The surface that this binder covers is one face of a small copper chaperone, where the exposed edge of a strand runs beside a helix. The strand edge offers free backbone groups and a cluster of positive side chains, while the helix adds a few greasy ones. The target is CopZ from an unclassified Chloroflexota bacterium, a member of a family that carries copper inside cells. The binder is a nanobody, a single antibody domain that reaches its target with three loops, CDR1, CDR2 and CDR3. Every structure and every binding outcome described here is computed, and none has been measured in a laboratory.

Target, CopZ: MSATSPTEETVRFPVRGMTCGSCVNRIMRAVGRIDGVTKVRVDLVGETTTVRREPALVSNAVLAAAVAEAGYDADLDAAEVIARGVDRSLLDRILGRS

Starting nanobody: QVQLQESGGGLVQAGGSLRLSCAASGRLSSQITMGWFRQAPGKEREFVATISWLTGSTYYTDSVKGRFTISRDNAKNTVYLQMNSLKPDDTAVYYCAADDWYLTRPYLEENYDYWGQGTQVTVSS

Folding the sequences together gives this model.
Amino acid sequence: MSATSPTEETVRFPVRGMTCGSCVNRIMRAVGRIDGVTKVRVDLVGETTTVRREPALVSNAVLAAAVAEAGYDADLDAAEVIARGVDRSLLDRILGRS
Amino acid sequence: QVQLQESGGGLVQAGGSLRLSCAASGRLSSQITMGWFRQAPGKEREFVATISWLTGSTYYTDSVKGRFTISRDNAKNTVYLQMNSLKPDDTAVYYCAADDWYLTRPYLEENYDYWGQGTQVTVSS
Repeated sequence: MSATSPTEETVRFPVRGMTCGSCVNRIMRAVGRIDGVTKVRVDLVGETTTVRREPALVSNAVLAAAVAEAGYDADLDAAEVIARGVDRSLLDRILGRS
Repeated sequence: QVQLQESGGGLVQAGGSLRLSCAASGRLSSQITMGWFRQAPGKEREFVATISWLTGSTYYTDSVKGRFTISRDNAKNTVYLQMNSLKPDDTAVYYCAADDWYLTRPYLEENYDYWGQGTQVTVSS
């Protein structure tokens, strides 16, 4: 049953209310402590957050709640999944072994 | 693509100090995580220390706390590992690792995409 969910997804979503560098750190920490989030990137100028997550553990609702608790507004309705499955460096290691 | 170059390894007496450097080149974001791992003969590679570039947050394995300090120099895209009070048990090949993200579990080596070639540290008694 390898099709039940991917091991990771990368999702990017808008976040409103980020006005300074400390906002970035606050959002990173709030999202980063969610079980199942492995990597976080925040783009202050582009007003987005990008999260690598295990989708079975971390829903969009959980992401939105964490951002709201940090004091910001995540628009998960506009979220994009920009990558699925194993990341490129893991895939390169698997292919190199064959 | 990111390339990492370690330097500063060598032979030192127990109780001595060394400073390792890892210079990063290539396209790096301001949110890079960089760190150090080590592999002693006959052992698995283990986490030593990490630093988040943006936040300045550091994390250390328990066996090096109080003796090792990780730091960074943004102008040179370089991280340092200051190793004081060295013990024979610190003998290992030390690897620099980097990832172009904030890592939630920076002690896990599988989260790092970029690796240096390693530098040997030998602590004699």

Residues are numbered sequentially along each chain as shown, so nanobody numbers may differ from those of standard antibody schemes.

In the starting model, CDR3 does most of the work. The binder's D99 and D100 form salt bridges with the target's K39 and R41. W101 lies across K39, V40, R41 and T50 of the target, and Y102 touches target M28 and V40. T104 sits against target G32, V37 and T38. Backbone hydrogen bonds from D100, Y102, T104 and N111 tie the loop to the target strand. Around this core, Q31 in CDR1 reaches target M28, R41 and V42, while L54, T55 and S57 in CDR2 meet the helix at V24, N25 and R29. This starting design is the first template. A variant replaces it only if its modelled interaction is stronger.

The first variant carries L103Y, in the middle of CDR3, and its modelled interaction gets much weaker. In the template, L103 rests on the target's K39. With tyrosine there, the model no longer settles on a placement it can trust, so the new contacts cannot be read. A likely reason is size: the aromatic ring is far bulkier than leucine's side chain. The template stays as it is.

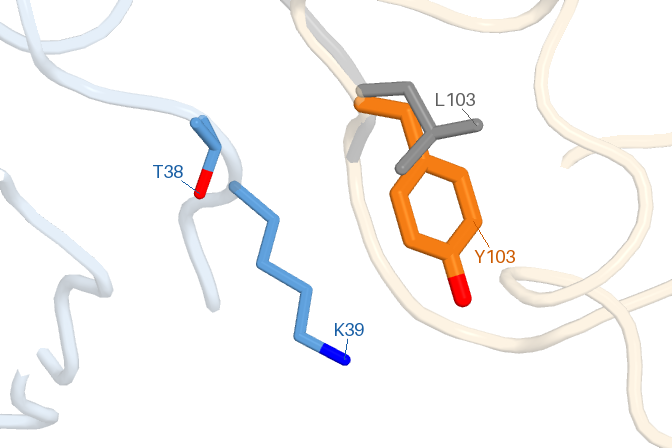
L103Y in close-up, with the old side chain gray, the new one orange and target residues T38 and K39 blue. These views use one predicted model apiece and draw its polar contacts as dashes; the description keeps to bonds found in a majority of the models.

Next to it in CDR3, the change Y102Q makes the modelled interaction weaker. Y102 touches target M28 and V40 and shares a backbone-to-backbone hydrogen bond with V40. Q102 keeps that bond and the contact with M28 but loses the side-chain contact with V40. Elsewhere, the binder's S57 loses its hydrogen bond to target R29. Glutamine is polar and has no ring, which probably makes it a poorer partner for a nonpolar neighbor. The starting design remains the template.

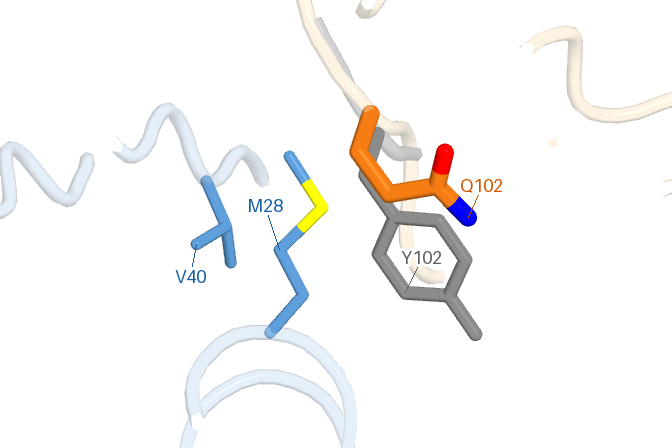
Y102Q beside target residues M28 and V40, with the old binder laid onto the new pose.

W101Q, one position earlier in the loop, also gives a weaker modelled interaction. W101 spreads over target K39, V40, R41 and T50, whereas Q101 reaches only K39 and R41. The variant does pick up contacts elsewhere, with Q31 touching target V24 and D113 forming a salt bridge with target K39, while S57 again loses its bond to R29. Those gains do not make up the difference, plausibly because glutamine lacks the broad nonpolar surface of an aromatic ring. The template is unchanged.

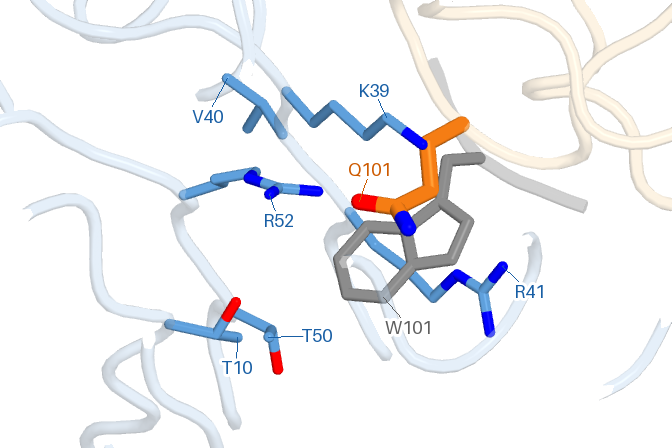
W101Q in close-up, with target residues T10, K39, V40, R41, T50 and R52.

At T104, where CDR3 runs along the target strand, the change T104L leaves the modelled interaction much weaker. T104 is closely engaged: it touches target G32, V37 and T38, its side chain hydrogen-bonds to the backbone of V37 and T38, and its own backbone bonds to that of T38. The model offers no reliable placement for L104. Leucine cannot form the side-chain hydrogen bonds, and that loss is a reasonable suspect. The variant is set aside.

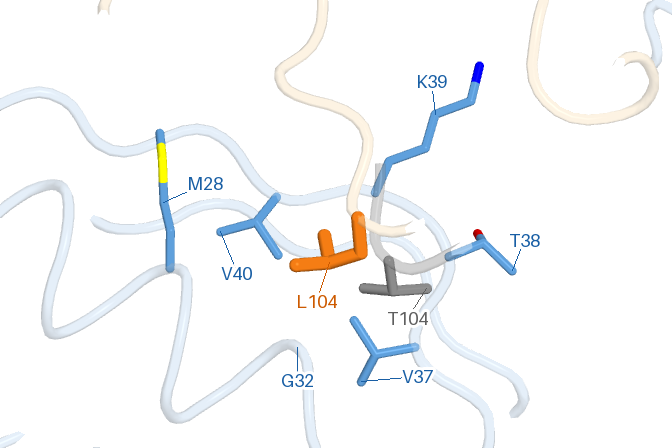
T104L in close-up, with target residues M28, G32, V37, T38, K39 and V40.

The change E110D shortens an acidic side chain near the end of CDR3, and the modelled strength stays about the same. Neither E110 nor D110 holds a steady contact with the target, which fits the flat result. S57 loses its hydrogen bond to target R29 here too, with no visible penalty. The template carries on with E110.

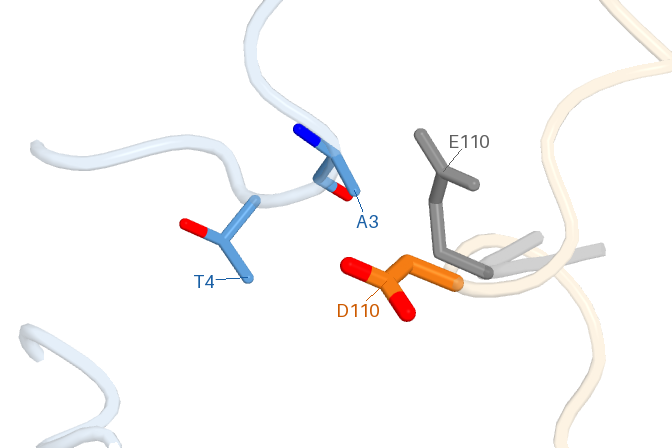
E110D in close-up, near target residues A3 and T4.

With N111Q, one residue further along, the modelled interaction is again essentially unchanged. The binder's backbone at this position hydrogen-bonds to target K39, and it does so with either side chain. D113 gains a salt bridge with K39 and S57 loses its bond to R29. Since the contact belongs to the backbone, it is no surprise that a longer side chain of similar polarity matters little. N111 stays in the template.

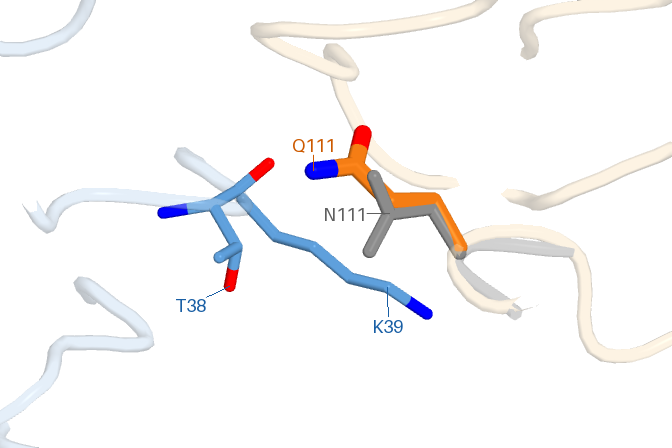
N111Q beside target residues T38 and K39, with the old binder laid onto the new pose.

T104Y returns to the threonine position and weakens the modelled interaction, though less severely than T104L does. Y104 touches target G32 and R33, and the contacts with V37 and T38 disappear along with all of T104's hydrogen bonds. The whole pose shifts. D99 now touches target K39, the side chain of R105 bonds to the backbone of G32, and D113 forms a salt bridge with K39, yet the total still falls short. Tyrosine does have a hydroxyl group, so its much greater size is the likelier problem. T104 is kept.

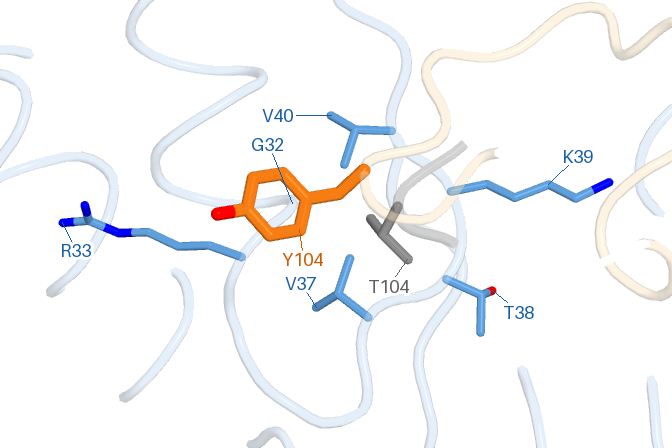
T104Y in close-up, with target residues G32, R33, V37, T38, K39 and V40.

L103I replaces leucine with its isomer, and the modelled strength hardly moves. I103 gives up the contact with target K39 and only grazes T38, while S57 loses its bond to R29. The two side chains are alike in size and greasiness, which may be why the swap is tolerated. The template keeps L103.

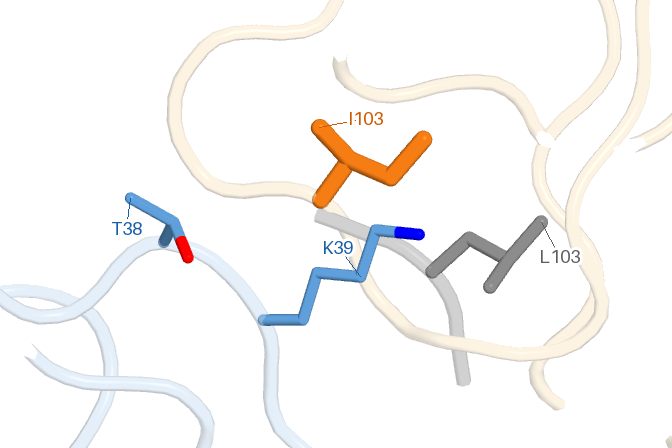
L103I in close-up, with target residues T38 and K39.

D100N removes a negative charge from CDR3, and the modelled interaction gets stronger. D100 makes a salt bridge with target R41 as well as a backbone hydrogen bond to it; N100 keeps only the backbone bond. The contacts do not explain this gain, since losing a salt bridge would ordinarily be expected to cost something. What can be said is that the model does not need a charge here. D100N is carried forward, and the starting design with this change becomes the template.

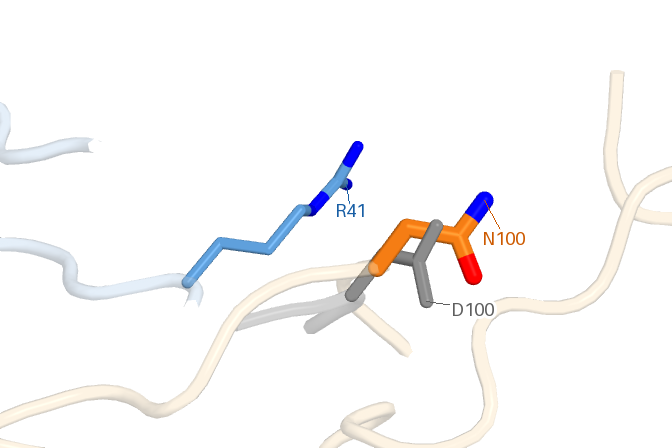
D100N in close-up, beside target residue R41.

On the new template, S29E places a negative charge in CDR1, and the modelled interaction is about as strong as before. S29 only brushes the target's R41, whereas E29 rests against it. Opposite charges should attract, but no salt bridge appears in the model, and the added contact brings no visible benefit. S29 remains.

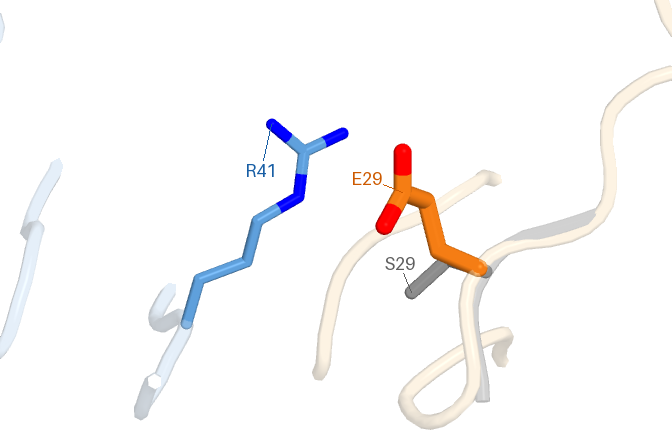
S29E beside target residue R41, with the old binder laid onto the new pose.

L103M tries a flexible side chain at the leucine position, and the modelled interaction becomes weaker. M103 loses the contact with target K39 and just grazes T38. I103 shows the same pattern without a penalty, so these contacts do not explain the difference. The template still has L103.

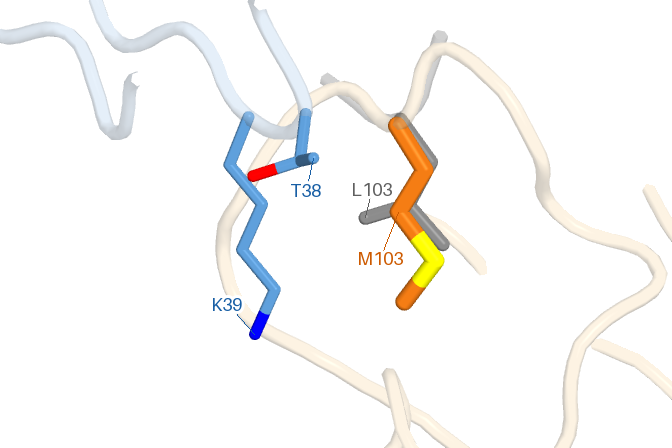
L103M in close-up, with target residues T38 and K39.

N111I puts a greasy side chain where asparagine sits, with no real effect on modelled strength. I111 adds contacts with target T38 and K39, and the backbone hydrogen bond to K39 persists. As with N111Q, the backbone bond survives the swap, and the extra side-chain contact seems to add little. N111 is retained.

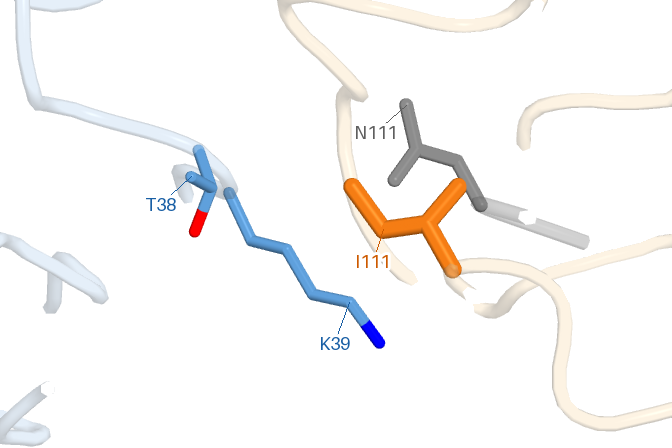
N111I in close-up, with target residues T38 and K39.

L103Y is now tested again, this time alongside N100, and the modelled interaction is once more much weaker. L103's contact with target K39 gives way to a placement the model cannot support. Tyrosine's bulk remains the simplest explanation, and the D100N change does not relieve it. The template stands.

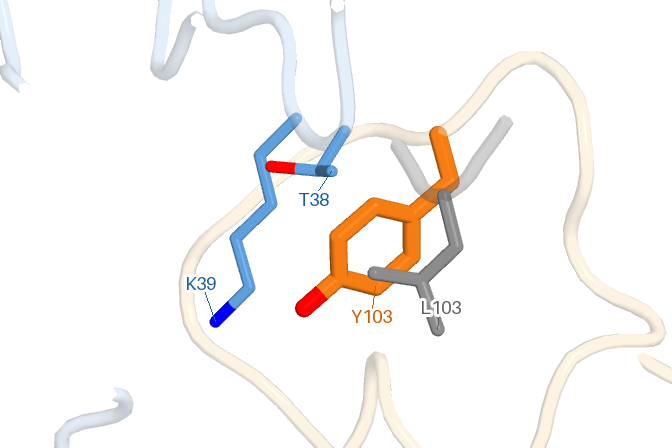
L103Y on the template carrying D100N, with target residues T38 and K39.

S57V, in CDR2, leaves the modelled strength about where it was. S57 hydrogen-bonds to target R29, while V57 has no steady contact with the target at all. Valine cannot replace that bond, so the bond itself appears to contribute little, in keeping with the earlier variants that lost it without weakening. S57 stays.

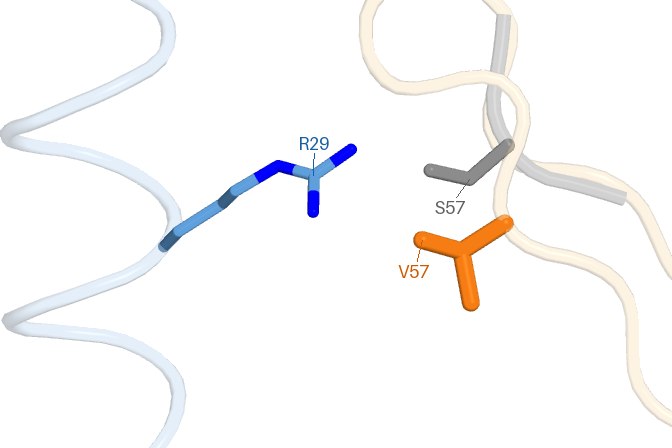
S57V in close-up, beside target residue R29.

W101F exchanges one aromatic side chain for a smaller one, and the modelled interaction gets stronger. F101 still touches target K39, V40, R41 and T50, the same four residues as W101. The pose shifts around it: Q31 now touches R41, D99 adds a contact with K39, and Y102 no longer touches V40. A smaller ring may let the loop settle better, but the shift makes that only a suggestion. The change is carried forward, so the template now holds both D100N and W101F.

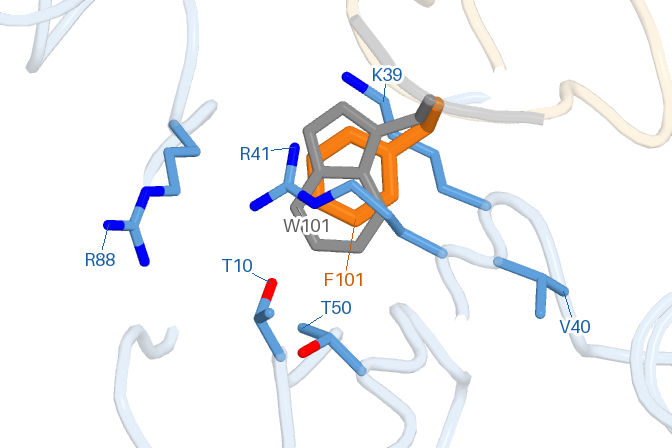
W101F in close-up, with target residues T10, K39, V40, R41, T50 and R88.

Q31N shortens a CDR1 side chain by one carbon, and the modelled interaction holds level. Q31 touches target M28, R41 and V42, and its side chain hydrogen-bonds to the backbone of V42. N31 keeps that bond and the contact with R41 but loses the other two, and the pose shifts. The amide group common to both residues may be what matters most. Q31 is kept.

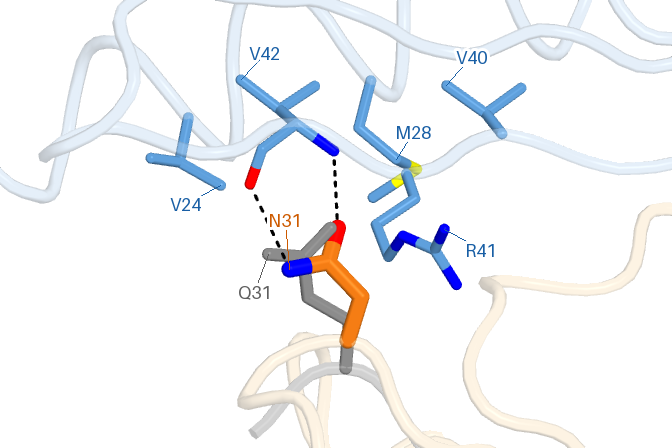
Q31N in close-up, with target residues V24, M28, V40, R41 and V42.

L103G strips the side chain from the leucine position, and the modelled interaction drops sharply. The contact with target K39 has nothing to replace it, and the model finds no dependable placement. Glycine offers no greasy surface and also makes the loop more flexible, so either effect could be responsible. L103 remains in the template.

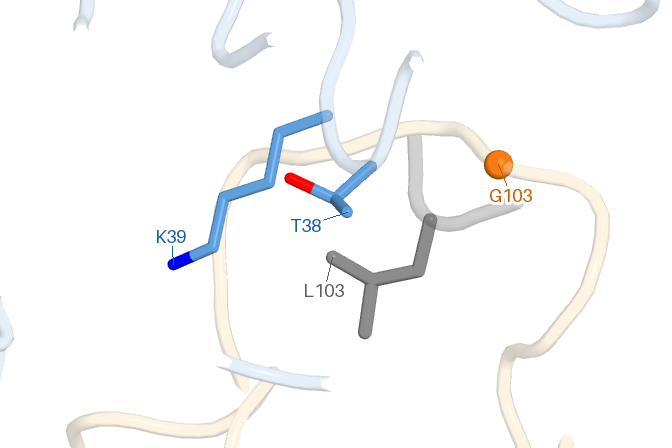
L103G beside target residues T38 and K39, with the variant laid onto the earlier design's pose.

D99P replaces the acidic residue at the start of this contact stretch, and the modelled interaction becomes much weaker. D99 touches target K39 and forms a salt bridge with it; for P99 the model gives no trustworthy placement. Proline removes the charge and also stiffens the backbone, and this variant cannot separate the two. D99 is kept.

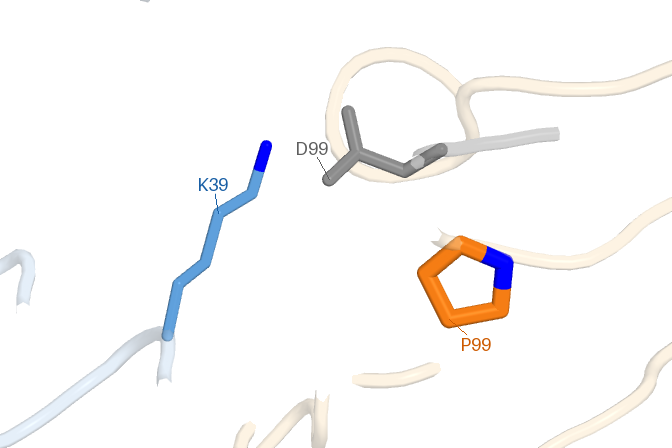
D99P in close-up, beside target residue K39.

The best design overall is therefore the starting nanobody with D100N and W101F, and its modelled interaction is much stronger than that of the starting design.

Final nanobody: QVQLQESGGGLVQAGGSLRLSCAASGRLSSQITMGWFRQAPGKEREFVATISWLTGSTYYTDSVKGRFTISRDNAKNTVYLQMNSLKPDDTAVYYCAADNFYLTRPYLEENYDYWGQGTQVTVSS

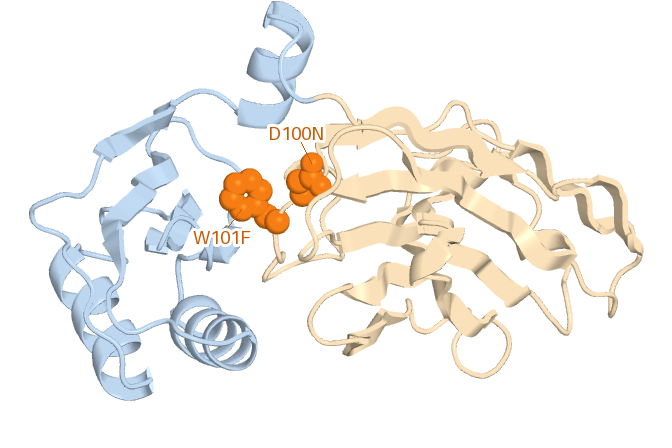
The whole final complex, with the target pale blue, the binder pale orange and the side chains changed from the start, N100 and F101, as orange spheres.

What the predictions favor for this target is a CDR3 that lies along the strand from V37 to R41 and bonds to its backbone. Position 101 wants an aromatic side chain over K39, V40, R41 and T50, with phenylalanine preferred to tryptophan and glutamine a poor choice. Position 102 favors tyrosine over glutamine, although its contact with V40 is not essential, since the final design lacks it. Position 103 suits leucine or isoleucine; methionine is weaker, and tyrosine and glycine are much worse. Position 104 calls for threonine, small and able to hydrogen-bond, and both larger replacements tested there do harm.

Charge needs placing with care. The target's K39 is well matched by D99, and in the final model by D113 as well, though D113 also sits near the target's like-charged D92. Facing R41, neutral asparagine at position 100 is predicted to do better than aspartate, so a salt bridge is not automatically a gain. Positions 29, 31, 57, 110 and 111 tolerate the changes tried, which makes them reasonable places to adjust other properties. The changes to avoid are bulk at 103 or 104, loss of the aromatic ring at 101 or 102, and proline at 99.